The target is the choline transporter from Enterobacteriaceae.

Target sequence: MKRFMDDVIQPAMTLVQEELNKQGTISHISDAVEDRIRLEVDLGNELNFIYEVRLRGYSSPTFALAAMDNNEQQTEQHRYYRAEVYLKEGGQNYDVMGWNQEQLINDILDQYEKHLHFLHLVR

Starting binder sequence: DREIRRALRRLRREFFPSLRELLAEEDATEEDIEEIVSEFQQEAREIASRSPNPERLQKRVDSSFDLYRRIFLRLHRERRS

Modelled complex:
Amino acid sequence: MKRFMDDVIQPAMTLVQEELNKQGTISHISDAVEDRIRLEVDLGNELNFIYEVRLRGYSSPTFALAAMDNNEQQTEQHRYYRAEVYLKEGGQNYDVMGWNQEQLINDILDQYEKHLHFLHLVR
Amino acid sequence: DREIRRALRRLRREFFPSLRELLAEEDATEEDIEEIVSEFQQEAREIASRSPNPERLQKRVDSSFDLYRRIFLRLHRERRS
Repeated sequence: MKRFMDDVIQPAMTLVQEELNKQGTISHISDAVEDRIRLEVDLGNELNFIYEVRLRGYSSPTFALAAMDNNEQQTEQHRYYRAEVYLKEGGQNYDVMGWNQEQLINDILDQYEKHLHFLHLVR
Repeated sequence: DREIRRALRRLRREFFPSLRELLAEEDATEEDIEEIVSEFQQEAREIASRSPNPERLQKRVDSSFDLYRRIFLRLHRERRS
């Protein structure tokens, strides 16, 4: 699970951050909080672009399965993980677990361009 | 103005999937990547030429596509190393 953050998320964000900085756009990666990696792009007087991935663990719908414990043998509880993207506003997220580095880079750039369009920086 | 933004959004919706399909090909070359990026950049510049301030918008288009070019050529090179 942390292998996905180290093998896919970190390298993808690093590549984007380095190329942005080479172009003169200040950006940095924050990874001090366990299970979170955040790319932030400084847009001066405009709202910064933020792309944060959080590794989150979930259980299967065990409440329904727990109610069935009286029926038979114990039902196994299954945990699964999501790598959830959080953007600066809205609070919505989506799962990118299992993506490769290229897919993630494409998404970072797509979300970055949507952010710039929202701020009308392409006007 | 709204029409220009809408057209650029449509172009972007076509660009990233097209680039992703190209990069999925085992024999994609740097020239293939340059060609697809340049084709979309040229179309984006044409759309931008219709804006009230075409030079400013074309400059932003060029900056965006330069970023895409640098990133995807680097990604392609790293896969070959």

All structures and outcomes described here are computed predictions, and none has been checked by experiment.

## Mutant 1: R5K, R70K, F72M

In the starting binder, R5 grazes target H117, R70 forms a salt bridge with target E19, and F72 rests against target I105, N106 and L109. With these mutations, the modelled interaction gets much weaker.

K70 keeps the charge but loses the salt bridge, M72 only brushes target I105, and K5 remains peripheral. The lost ion pair and thinner packing probably both contribute.

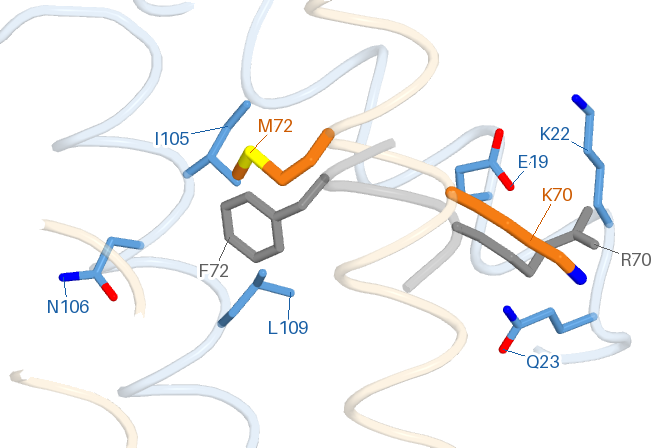
F72M and R70K (old side chains gray, new ones orange) beside target E19, I105, N106 and L109 (blue). These views use one predicted model apiece and draw its polar contacts as dashes; the description keeps to bonds found in a majority of the models.

## Mutant 2: D66W, L67F, R74T

On binder helix 3, D66 hydrogen-bonds to target Q23, L67 lies against target E19 and L20, and R74 forms salt bridges with target E18 and E19. The combination is predicted to be severely damaging.

No reliable bound arrangement emerges, so the new contacts are unknown. Adjacent bulky rings may crowd the interface, and threonine cannot replace arginine's charge.

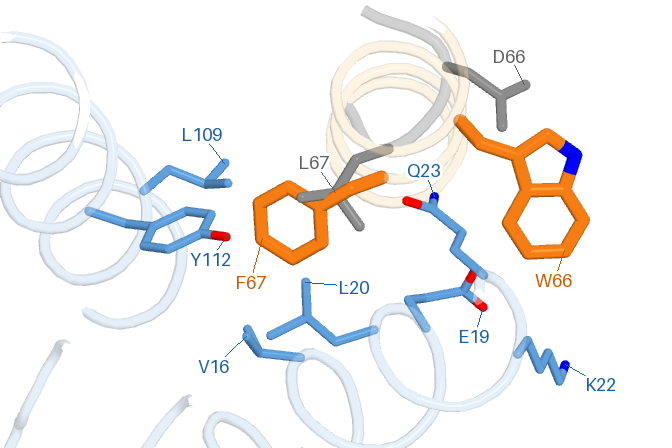
L67F and D66W near target E19, L20 and Q23.

## Mutant 3: L57A, R60F, R70F

Binder R60 leans on target V122, which L57 just reaches, while R70 pairs with target E19. This mutant is expected to be a much weaker binder than the starting design.

F60 finds target E113, L116 and L121, but F70 cannot form a salt bridge, and binder S63 and D66 lose their hydrogen bonds to target Q23. The new packing apparently fails to repay these polar losses.

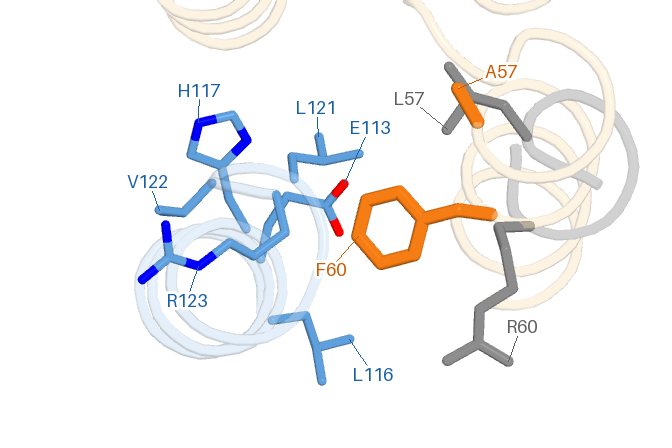
R60F and L57A with target E113, L116, L121 and V122.

## Mutant 4: R5Y, F72Y, E78Q

Binder R5 and E78 lightly touch target H117 and L15, respectively, and F72 sits against target I105, N106 and L109. The set is predicted to be beneficial, and this mutant becomes the best design so far.

Y5 lies against target H117 and H120 and hydrogen-bonds to H120. Y72 makes less contact than phenylalanine did, and Q78 stays marginal. An aromatic ring suits histidine neighbours, making Y5 a plausible contributor, although its effect is not isolated.

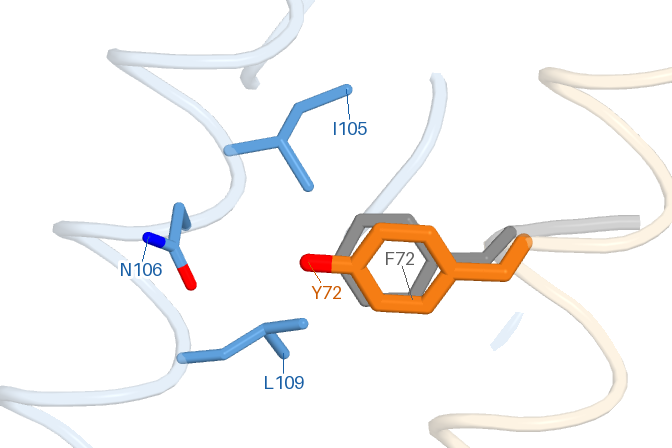
F72Y beside target I105, N106 and L109.

## Mutant 5: E14D, R50L, S63R

Binder E14 and R50 have no lasting target contact, while S63 hydrogen-bonds through its backbone to target Q23. The modelled interaction gets stronger, and all three mutations are carried forward.

R63 keeps that bond and adds hydrogen bonds to target T25 and the backbone of target Q23. Its reach and hydrogen-bond donors seem suited to this spot, where a target helix gives way to a loop, though the other mutations may help indirectly.

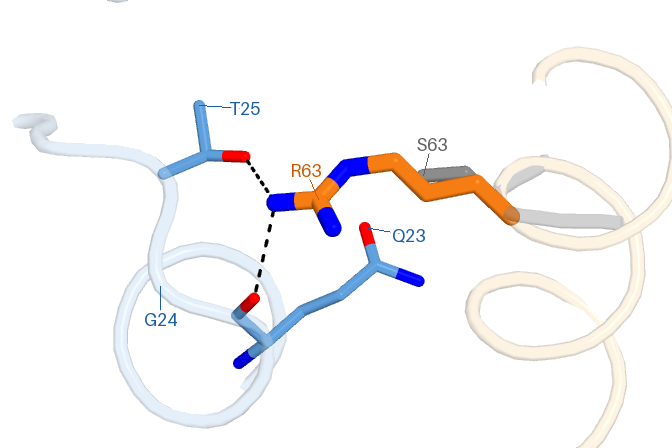
S63R with target Q23, G24 and T25.

## Mutant 6: R63L, L67D, L75F

Binder R63 bonds to target Q23 and T25, L67 covers target E19 and L20, and L75 meets target L15, E102 and I105. These mutations are predicted to be strongly deleterious.

The binder can no longer be placed with confidence. Likely causes include aspartate's negative charge beside target E19 and the loss of arginine's hydrogen bonds.

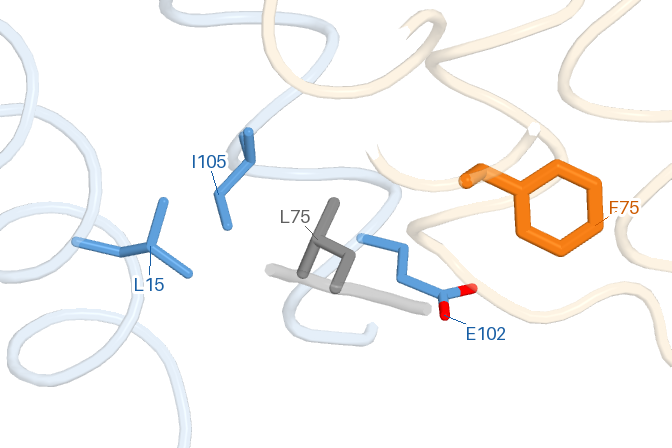
L75F, overlaid on the earlier design's pose, with target L15, E102 and I105.

## Mutant 7: R20G, E21R, H76F

Binder R20 skims target N106, and E21 and H76 make no consistent contact. The change is predicted to be neutral, and it is not carried forward.

G20 brushes target E102, and binder R79 gains a salt bridge to that glutamate. The mutated positions probably contribute little here, although opposing effects could cancel.

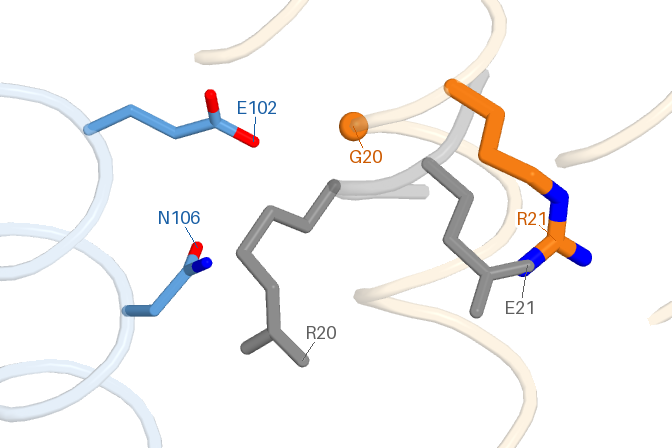
R20G and E21R with target E102 and N106.

## Mutant 8: R20K, L67F, R74I

Binder R20 is marginal, whereas L67 contacts target E19 and L20, and R74 pairs with target E18 and E19. The modelled interaction becomes far weaker.

The binder adopts a different pose, with F67 against target L15, V16, E19, I105 and L109, and I74 against target L109, Y112 and E113. Enlarging position 67 while removing the salt bridges may undermine the original arrangement.

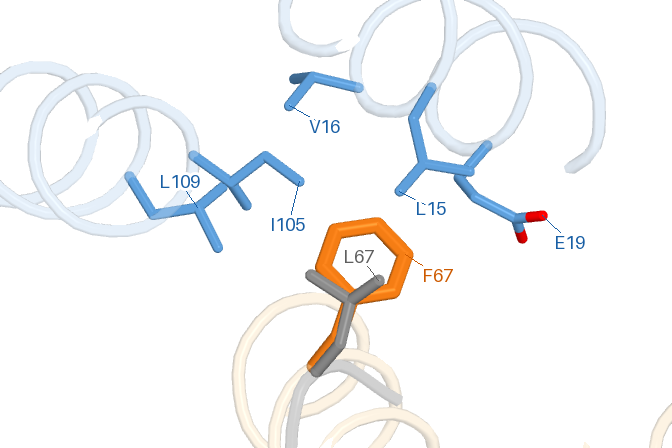
L67F, with the old binder overlaid on the new pose, among target L15, V16, E19, I105 and L109.

## Mutant 9: R13L, P17A, A28G, Q58L

None of the four original binder residues touches the target steadily. Replacing them is predicted to be advantageous, and this mutant is now the best design so far.

L13 only grazes target D110. Elsewhere, binder R9 gains a salt bridge to target D110 and contact with K114, while binder R60 loses a salt bridge to target E113. The direct contacts do not explain the gain; removing a proline may steady helix 1.

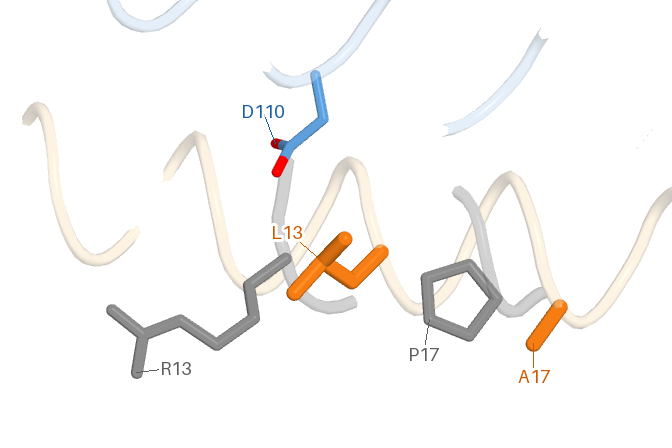
R13L and P17A with target D110.

## Mutant 10: S18R, D27G, D66E

Of these binder residues, only D66 engages the target, through a hydrogen bond to Q23. The mutant is expected to be a weaker binder than the best design so far.

E66 retains the charge but loses the bond, suggesting that side-chain length matters here. Indirect effects of the other mutations remain possible.

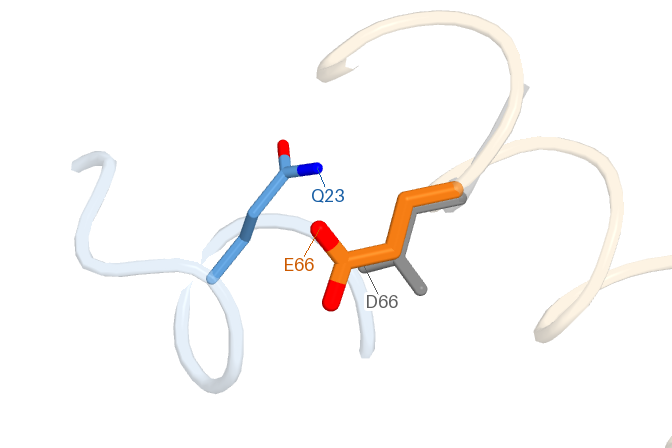
D66E beside target Q23.

## Mutant 11: R56Y, R60D, R63E

Binder R56 brushes target H120, R60 now rests on target L116, and R63 bonds to target Q23 and T25. Together the mutations are predicted to be deleterious.

Y56 and D60 make no lasting contact, and E63 keeps only the bond from its own backbone. Besides shedding contacts, trading arginines for acids probably suits this glutamate-rich site poorly.

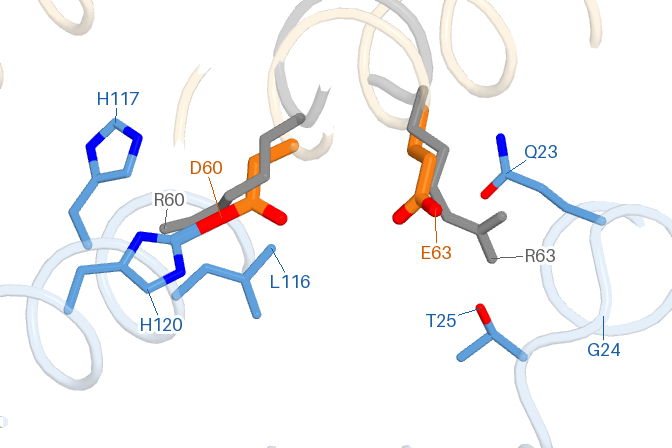
R63E and R60D near target Q23, T25 and L116.

## Mutant 12: Y5L, F16Y, L19N, R60W

Binder Y5 contacts target H117, F16 meets target N106 and L109, L19 skims target E102, and R60 lies on target L116. A much weaker binder is expected from these changes.

L5 and Y16 keep their neighbours and add others, W60 hydrogen-bonds to target E113, and N19 loses touch. The contacts do not account for so large a drop; asparagine might destabilize helix 1.

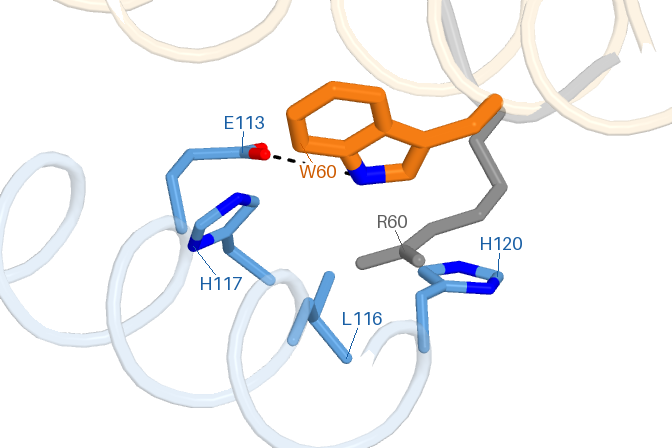
R60W with target E113, L116, H117 and H120.

## Mutant 13: D66Q, I71L, R74E

Binder D66 bonds to target Q23, I71 nestles among target L15, V16, E19 and L109, and R74 pairs with target E18 and E19. The trio is predicted to be highly damaging.

L71 keeps the same neighbours, but E74 loses the salt bridges, and binder Q66 and R63 no longer hydrogen-bond to target Q23. Repulsion between E74 and the target glutamates is a likely contributor.

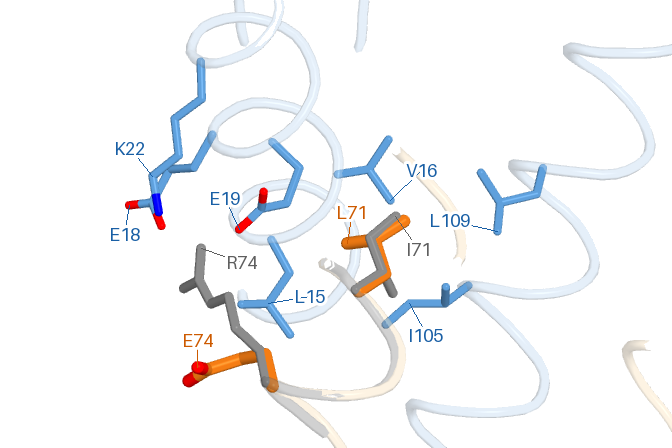
I71L and R74E among target L15, V16, E18, E19 and L109.

## Mutant 14: R12K, R60N, R63N

Binder R12 forms a salt bridge with target D110 and touches E113. Binder R60 contacts target L116, and R63 bonds to target Q23 and T25. Here the modelled interaction gets much weaker.

K12 pairs with target E113 instead, N60 disengages, and N63 retains only its backbone bond. Asparagine is probably too short to stand in for either arginine.

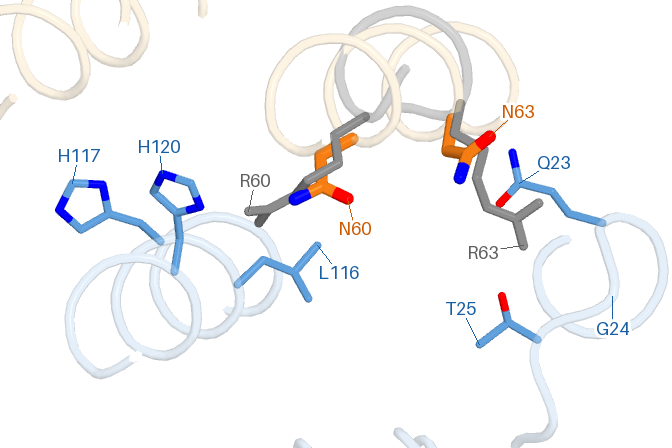
R63N and R60N near target Q23, T25 and L116.

## Mutant 15: L19D, R63Y, L67Y, L75N

Binder L19 grazes target E102, R63 bonds to target Q23 and T25, L67 covers target E19 and L20, and L75 meets target L15, Q101, E102 and I105. This set is predicted to be severely deleterious.

The prediction yields no dependable complex. Replacing leucines with more polar residues plausibly disrupts both the interface and the binder's own packing.

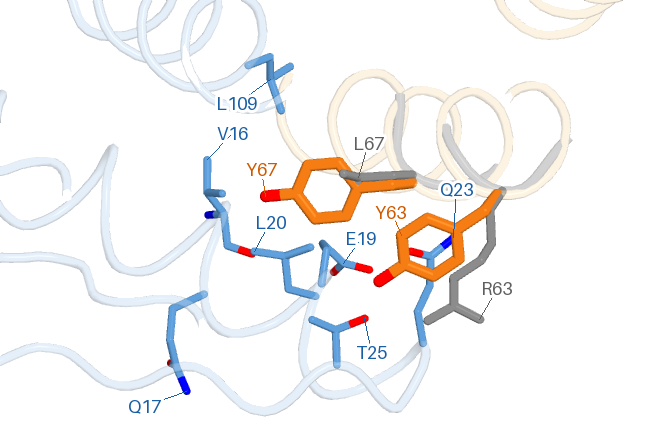
L67Y and R63Y, overlaid on the earlier design's pose, with target E19, L20, Q23 and T25.

## Mutant 16: L23Y, R60Y, I71R

Binder L23 just reaches target E102, R60 rests on target L116, and I71 sits among target L15, V16, E19 and L109. The resulting design is expected to be a far weaker binder.

Its placement on the target is uncertain. A long, charged arginine probably fits poorly into the mostly hydrophobic patch that isoleucine fills, though the tyrosines may also interfere.

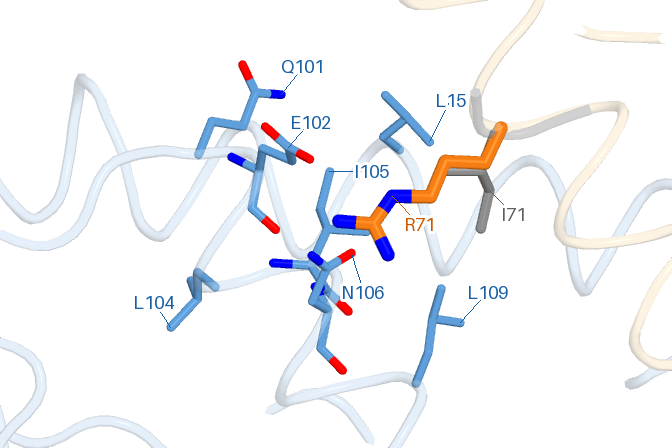
I71R, overlaid on the earlier design's pose, with target L15, I105 and L109.

## Mutant 17: Y5S, R60V, D66A, R70N

Binder Y5 and R60 contact target H117 and L116, respectively, D66 bonds to target Q23, and R70 pairs with target E19. With all four replaced, the modelled interaction gets weaker.

S5, A66 and N70 make only glancing contacts, and V60 makes none that persist. The smaller side chains seem unable to reach far enough or supply the lost polar bonds.

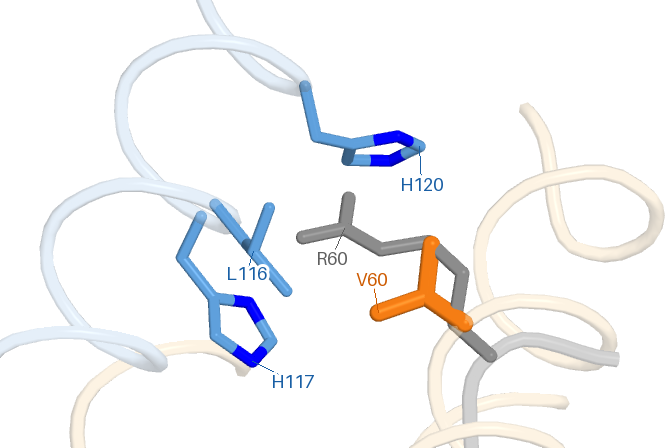
R60V with target L116, H117 and H120.

## What the target wants from a binder

The best design overall is mutant 9, which carries R5Y, R13L, E14D, P17A, A28G, R50L, Q58L, S63R, F72Y and E78Q. Its interface is modelled with confidence, and it is expected to be a much stronger binder than the starting design.

Final binder sequence: DREIYRALRRLRLDFFASLRELLAEEDGTEEDIEEIVSEFQQEAREIASLSPNPERLLKRVDRSFDLYRRIYLRLHRQRRS

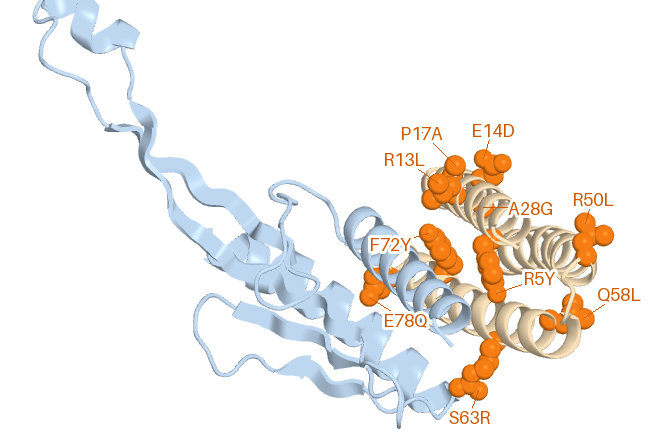
The final complex, with the target pale blue, the binder pale orange and side chains that differ from the start as orange spheres.

The predictions favor an aliphatic core on binder helix 3, where L67, I71 and L75 cover target L15, V16, L20, I105 and L109. Around it they favor arginines at binder positions 70 and 74, facing the acidic patch of target E18 and E19, arginine at 63 for target Q23 and T25, and aspartate at 66 for target Q23. Binder R60 rests on target L116, S64 and Y68 hydrogen-bond to target E113, and Y72 bonds to target N106.

On helix 1, the favored design sets aromatic Y5 against target H117 and F16 against target N106 and L109. Binder R9 and R12 pair with target D110. Binder R20 pairs with target E102, although an earlier design tolerates its replacement.

The predictions disfavor acids facing the target's glutamates, charged or bulky aromatic residues in the aliphatic core, and shorter substitutes for the interface arginines of helix 3. Because the mutations always come in groups, each single-position preference remains an inference.